# A nanobody against a Nitriliruptoria VapC toxin

The target was a VapC family toxin from a type II toxin-antitoxin system of Nitriliruptoria.

Target sequence: MTLLIDTSVIMYAGGAAHPHREACRAVLQQVADGHLDAVVSTEVVQEILHRFSRGDRDIGVRMARSVLDLFGTLVPVDRAVMADATVRFRSAAELSARDALHAATCAVHGLEAIVSVDTDFDGLPDVRRVPPEALDQRH

Starting nanobody: QVQLVESGGGLVQVGGSLRLSCVVSGSDFSLEAVGWYRQAPGKRREMVADIFARGGTEYAGSVKGRFTISRDNAKKTSYLQMNNVKPEDTGVYYCRLLLLGNYWGQGTQVTVSS

Predicted starting complex, target first:
Amino acid sequence: MTLLIDTSVIMYAGGAAHPHREACRAVLQQVADGHLDAVVSTEVVQEILHRFSRGDRDIGVRMARSVLDLFGTLVPVDRAVMADATVRFRSAAELSARDALHAATCAVHGLEAIVSVDTDFDGLPDVRRVPPEALDQRH
Amino acid sequence: QVQLVESGGGLVQVGGSLRLSCVVSGSDFSLEAVGWYRQAPGKRREMVADIFARGGTEYAGSVKGRFTISRDNAKKTSYLQMNNVKPEDTGVYYCRLLLLGNYWGQGTQVTVSS
């Protein structure tokens, strides 16, 4: 089963100490080792660059390049994904535009699960959230 | 704690070669992106080369074809092979971790003499 990795996993892995950080790092380590069948969407790169647009832009570029290096397959955010995302955004008042886009990416590309720390995905009937901790195999 | 230690700097003649090493401790090195940067006197620190976890590389235009970055994950070490060095390559060379935090080494001096 191929998993879609949410931007939050990357951000927590590279961020300050936090309860989710080590589990997010373990997920990325499994991807790097070839032990996890996972993809990111093309949107993840945009989200990273956006996050660093008012900060250290070099960190943003390097993080985005690391994601491109780490993940062999990017799934496209195309017209079908965007159309589906608008329907989800209208229907789910608590779902951010970014999270609607990731849910739509799963639905359009036939991905049944998203790895994310964002519990907003738990309320969606056609996308299963997998918390990073559920994939932590270091023990 | 994360520590980066550069070594291998020194005096090298124009057209010569030098190999720098960066040993990393206290991190998940196999996941990290490693960057080499340099700072010439009176100038800002600039990117020289990056190597990513799966071996992808990027180079500054001024060093492309002359410098080669590599990594040895078993030794938690990155190398910068500097060939055909020019006077403009003189400066302090730093390694840096980029993905799991923003960490810098202390630097190693490279001086290119004619």
């Amino acid at each position: 089963m191929t998993l879609l990795i949410d931007t939050s996993v990357i951000m927590y892995a590279g961020g300050a100490a936090h309860p989710h950080r080590e589990a997010c790092r373990a997920v990325l380590q499994q991807v790097a080792d070839g032990h996890l069948d996972a993809v990111v969407s093309t949107e993840v790169v945009q989200e990273i660059l956006h996050r660093f647009s008012r900060g250290d832009r070099d960190i943003g570029v390097r993080m985005a390049r690391s994601v491109l290096d780490l993940f062999g397959t990017l799934v496209p955010v195309d017209r079908a994904v965007m159309a589906d995302a608008t329907v989800r955004f209208r229907s789910a008042a608590e779902l951010s535009a970014r999270d609607a886009l990731h849910a739509a990416t799963c639905a359009v590309h036939g991905l049944e699960a998203i790895v994310s720390v964002d519990t907003d995905f738990d309320g969606l009937p056609d996308v299963r959230r997998v918390p990073p901790e559920a994939l932590d195999q270091r023990h | 704690q994360v520590q980066l230690v550069e070594s291998g700097g020194g005096l090298v003649q124009v057209g010569g070669s030098l190999r720098l090493s960066c040993v990393v401790s206290g991190s998940d090195f196999s996941l990290e992106a490693v960057g080499w940067y340099r700072q010439a006197p009176g100038k800002r620190r600039e990117m020289v080369a990056d190597i990513f976890a799966r071996g992808g590389t990027e180079y500054a235009g001024s060093v492309k074809g002359r410098f080669t970055i590599s990594r040895d994950n078993a030794k938690k070490t990155s190398y910068l092979q500097m060939n055909n060095v020019k006077p403009e390559d003189t400066g302090v060379y730093y390694c840096r971790l980029l993905l799991l935090g923003n960490y810098w080494g202390q630097g190693t001096q490279v001086t290119v003499s004619s």

The starting design sat against a mostly helical surface. Its CDR2 lay along target Arg62, Arg65, Ser66, Asp69 and Leu70, CDR1 reached Leu28 and Gln29, and CDR3 met Ala13, Arg25, Asp56, Asp58 and Ile59. All structures were computed, so every binding effect is a prediction rather than a measurement.

Each mutant was built from and compared with the template, the best design up to that point. Numbering is sequential along each chain, not by an antibody scheme, and substitutions always refer to the nanobody.

## N102M

CDR3 Asn102 packed against target Ile59. M102 in its place was expected to weaken the complex. Methionine still lay on Ile59, so the contacts did not explain the loss.

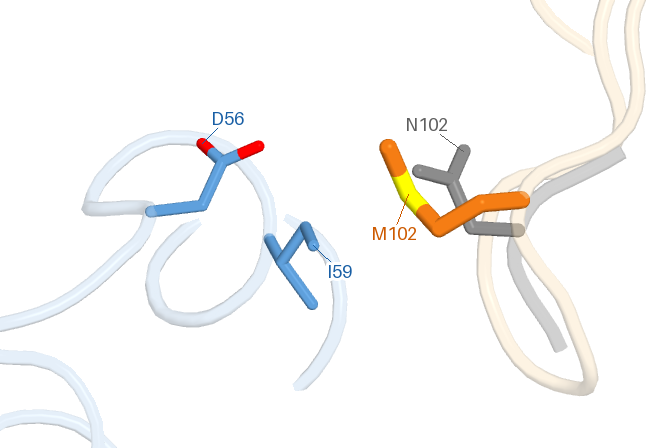
N102M near target Asp56 and Ile59, with the old side chain gray, the new one orange and target residues blue. Dashes in these pictures mark polar contacts in a single prediction; the text follows the consensus of the predictions, so the two can differ.

## E58K

CDR2 Glu58 packed on target Arg65 and formed a salt bridge with it. With E58K, predicted binding was far poorer. The mutant had no reliable pose; presumably lysine turned attraction to Arg65 into repulsion.

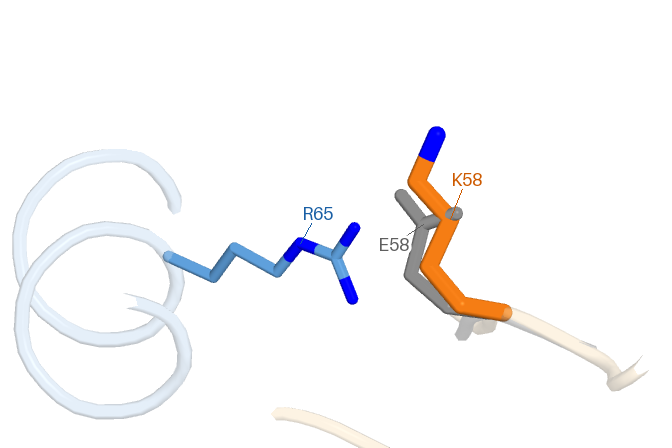
E58K beside target Arg65.

## L31Q and L98I

CDR1 Leu31 rested on target Leu28 and Leu70, and CDR3 Leu98 on Arg62. The double mutant had much lower predicted affinity than the template, and its placement was uncertain. Polar glutamine may have suited the target's leucines poorly, but L98I could also have been responsible.

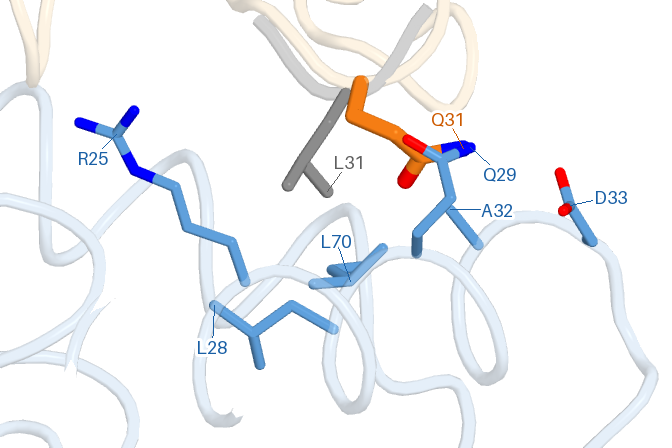
L31Q, laid onto the template's pose, with target Leu28, Gln29, Leu70 and neighbors.

## N102S

Once serine replaced binder Asn102, which lay on target Ile59, computed affinity was about unchanged. Ser102 only grazed Ile59, while framework Tyr37 gained packing against target Asp58 and Arg62. Close packing from position 102 seemed dispensable.

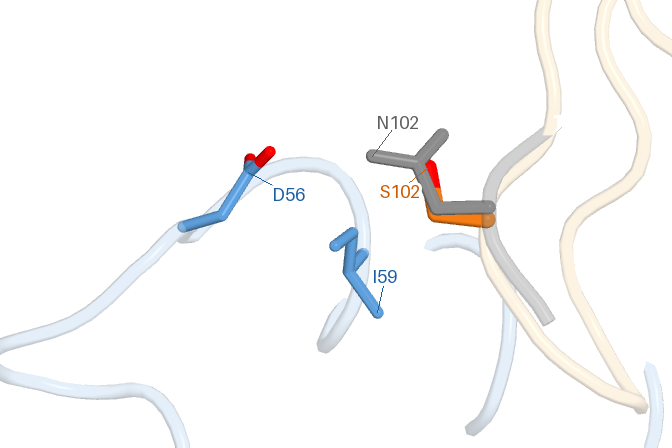
N102S near target Asp56 and Ile59.

## E32S and E58D

CDR1 Glu32 had no consistent target contact, while binder Glu58 paired with target Arg65. Swapped in together, E32S and E58D boosted predicted binding, and this mutant became the template. Ser32 also stayed clear of the target, and the shorter aspartate kept the salt bridge without the packing. Neither substitution could be credited alone.

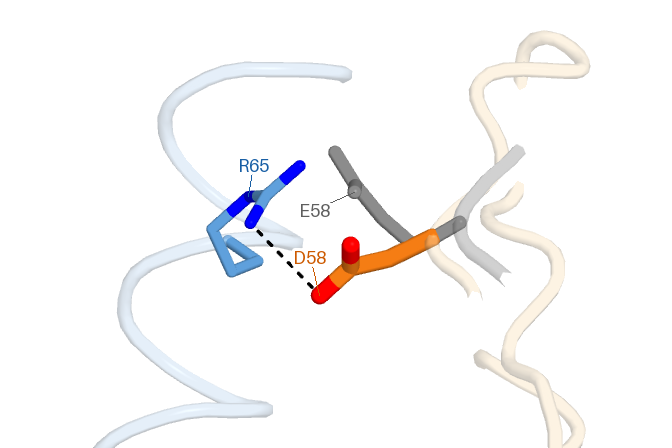
E58D beside target Arg65.

## G35D and R54H

CDR1 Gly35 made no lasting contact. CDR2 Arg54 packed on target Asp69 and Leu70, with a hydrogen bond from its backbone to Asp69 and another to the Leu70 backbone. Following G35D and R54H, modeled binding was greatly reduced. No dependable pose emerged to show whether crowding at 35 or lost contacts at 54 mattered more.

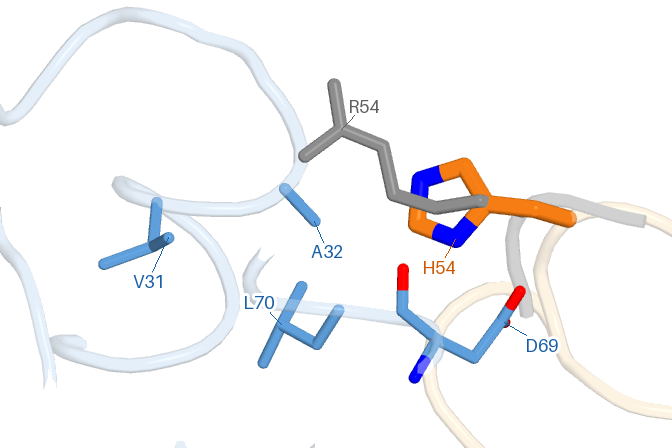
R54H with target Val31, Ala32, Asp69 and Leu70.

## G35A and L98P

Binder Gly35 had no regular partner, whereas Leu98 now lay against target Ile59 and Arg62. G35A with L98P was expected to weaken the complex severely. The model could not place this mutant with confidence. Proline may have distorted CDR3, or alanine may have needed room that was unavailable.

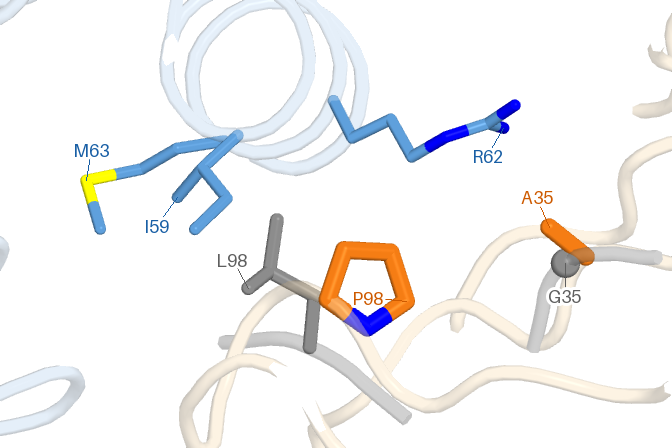
L98P and G35A with target Ile59, Arg62 and Met63.

## D58E and L98V

Binder Asp58 bridged to target Arg65, and Leu98 covered Ile59 and Arg62. With D58E and L98V, predicted binding was comparable, and the template stayed. Glutamate kept the bridge, and valine packed only on Arg62. Binder Leu31 lost its packing on target Leu70, as did Asp50 on Arg62. Either acid appeared workable at 58.

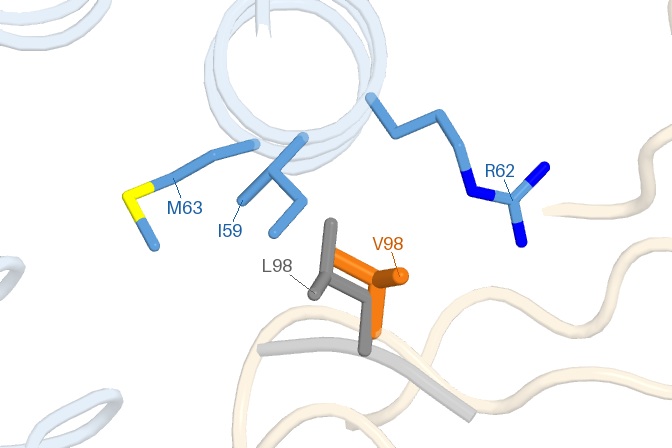
L98V with target Ile59, Arg62 and Met63.

## R54L and L98G

Binder Arg54 lay on target Asp69 and Leu70, and Leu98 on Ile59 and Arg62. The R54L and L98G mutant had far higher predicted affinity and became the template.

Leu54 kept the backbone hydrogen bond to Asp69 and packed on target Ala32, Asp69 and Leu70, a largely nonpolar patch that plausibly suited leucine. Gly98 scarcely reached Arg62, but binder Arg96 now packed against it, perhaps using the vacated space. The share of each substitution was unresolved.

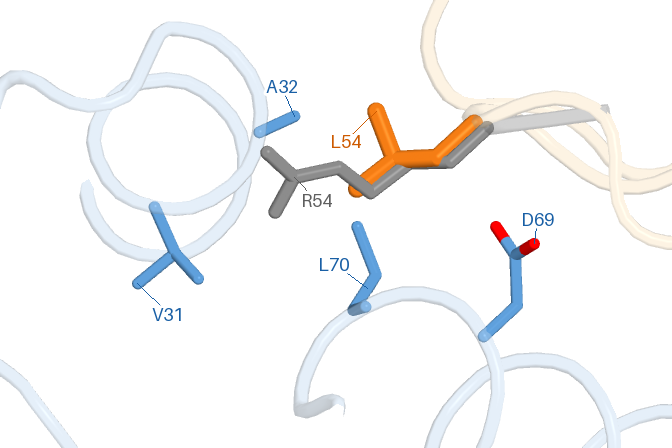
R54L with target Val31, Ala32, Asp69 and Leu70.

## G35D

Binder Gly35 now just brushed target Arg62. Once G35D alone was in the sequence, computed affinity was much lower. Asp35 packed on Arg62 and formed a salt bridge, but binder Tyr37 lost its hydrogen bond to Arg62 and its packing on target Asp58, and Leu31 left Leu70. The new ion pair apparently did not repay the disruption. Every mutant with a side chain at 35 had fared much worse, suggesting little room there.

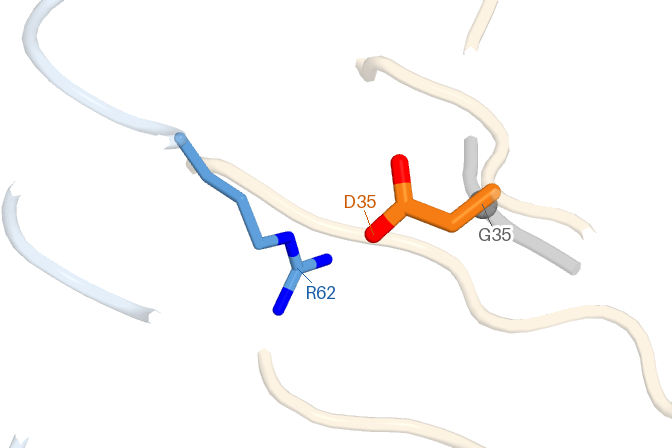
G35D beside target Arg62.

## N102D

Binder Asn102 still rested on target Ile59. Introduced into this template, N102D improved predicted binding and was carried forward. Aspartate kept that packing but sat near the like-charged target Asp56, and binder Tyr37 lost its hydrogen bond to Arg62. These contacts offered no explanation for the gain.

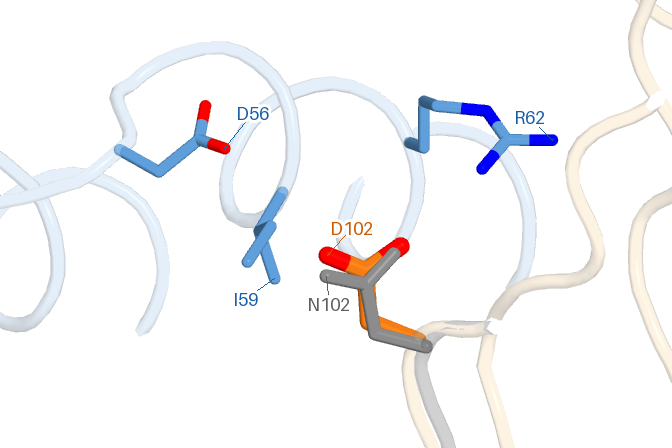
N102D with target Asp56, Ile59 and Arg62.

## V34I

CDR1 Val34 made only glancing contact with target Arg62. Following V34I, modeled binding was essentially unaltered. Isoleucine was equally peripheral, so its extra methyl group probably added nothing to the interface.

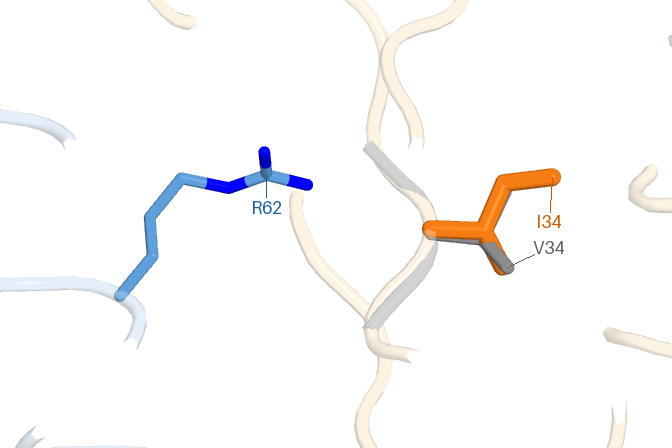
V34I near target Arg62.

## G56N and R96N

The backbone of CDR2 Gly56 hydrogen-bonded to target Asp69. CDR3 Arg96 formed salt bridges with target Asp56 and Asp58, and packed on Arg62 despite their like charges, with a backbone hydrogen bond as well. G56N with R96N was expected to weaken the complex greatly.

Asn56 and Asn96 packed on and hydrogen-bonded to Asp69 and Arg62, respectively, and binder Ala33 and Phe52 gained packing on Arg62. However, Arg96's salt bridges were gone and Leu31 left target Gln29. The lost bridges were a likely cause, though G56N may have contributed.

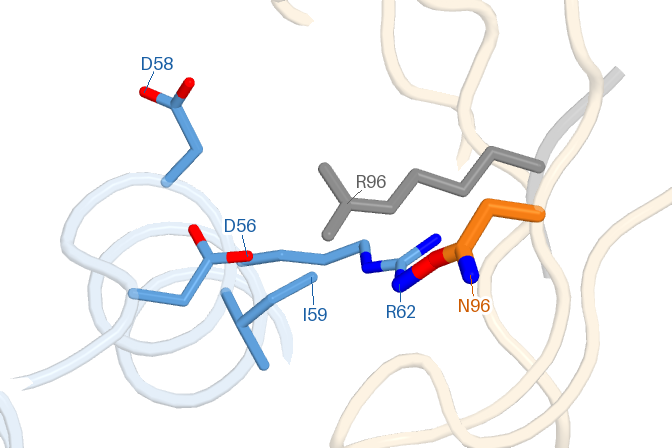
R96N with target Asp56, Asp58, Ile59 and Arg62.

## D28N and V34I

CDR1 Asp28 had no stable contact in this template, and Val34 skimmed target Arg62. With D28N and V34I, predicted binding was comparable, so neither was kept. Asn28 hydrogen-bonded to target Gln29, Ile34 remained marginal, and Phe52 gained packing on Arg62. Binder Arg96 lost its bridge to target Asp58, possibly offsetting those gains.

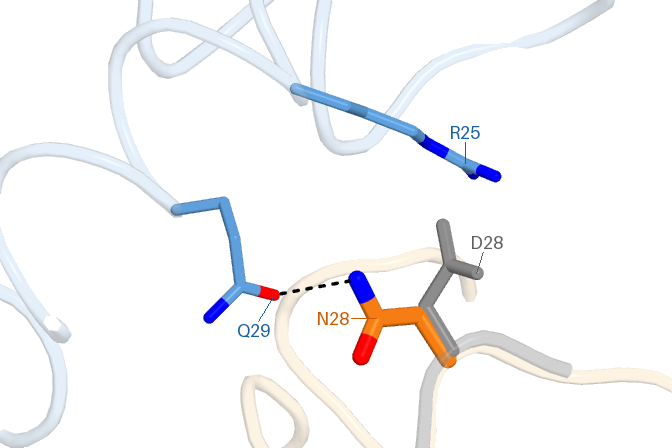
D28N near target Arg25 and Gln29.

## D28Q and D58Y

Binder Asp28 lacked a steady partner, while binder Asp58 paired with target Arg65. The D28Q and D58Y mutant had predicted affinity similar to the template's. Gln28 lightly touched target Glu22, Arg25 and Gln29, and Tyr58 packed on Arg65. At target Arg62, binder Phe52 gained packing and Leu97 a backbone hydrogen bond, while Asp50 lost packing. Aromatic contact with arginine may have stood in for the salt bridge.

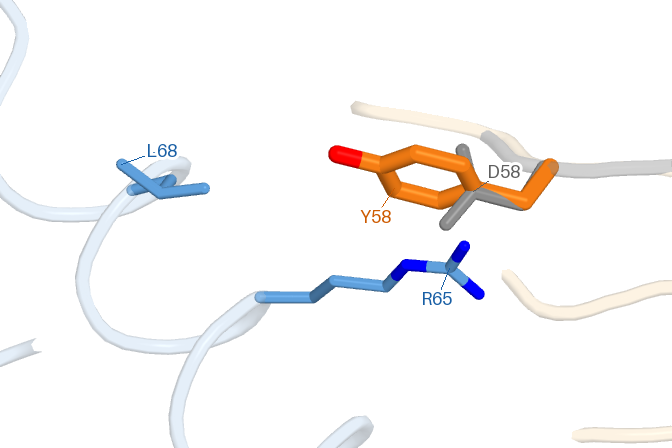
D58Y with target Arg65 and Leu68.

## The final design

The best design carried E32S, R54L, E58D, L98G and N102D. It was predicted to bind far better than the start, with a confidently modeled interface.

Final nanobody: QVQLVESGGGLVQVGGSLRLSCVVSGSDFSLSAVGWYRQAPGKRREMVADIFALGGTDYAGSVKGRFTISRDNAKKTSYLQMNNVKPEDTGVYYCRLGLLGDYWGQGTQVTVSS

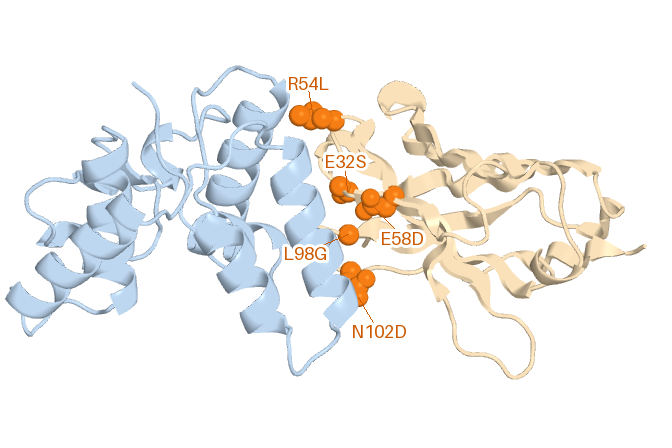
The final complex, with the target pale blue, the binder pale orange and side chains that differ from the start as orange spheres.

## What this target wants

The predictions favored nonpolar packing beside matched charges. Binder Leu31 and Leu54 covered the patch around target Leu28, Ala32 and Leu70, and the backbone at 53, 54 and 56 hydrogen-bonded to target Asp69. Binder Arg96 paired with target Asp56 and Asp58, and binder Asp50 with Arg62. Tyr37, Phe52, Leu99 and Leu100 supplied further packing, though they, like Asp50, were never varied.

Facing target Arg65, position 58 accepted an acid or, in a double mutant, tyrosine. The models preferred glycine at 35, aspartate at 102, and glycine at 98 together with Leu54. They disfavored Lys58, Asp35 and Met102. Gln31, Ala35, His54, Asn56, Asn96, Ile98 and Pro98 appeared only in much poorer double mutants, so they warrant caution without individual blame.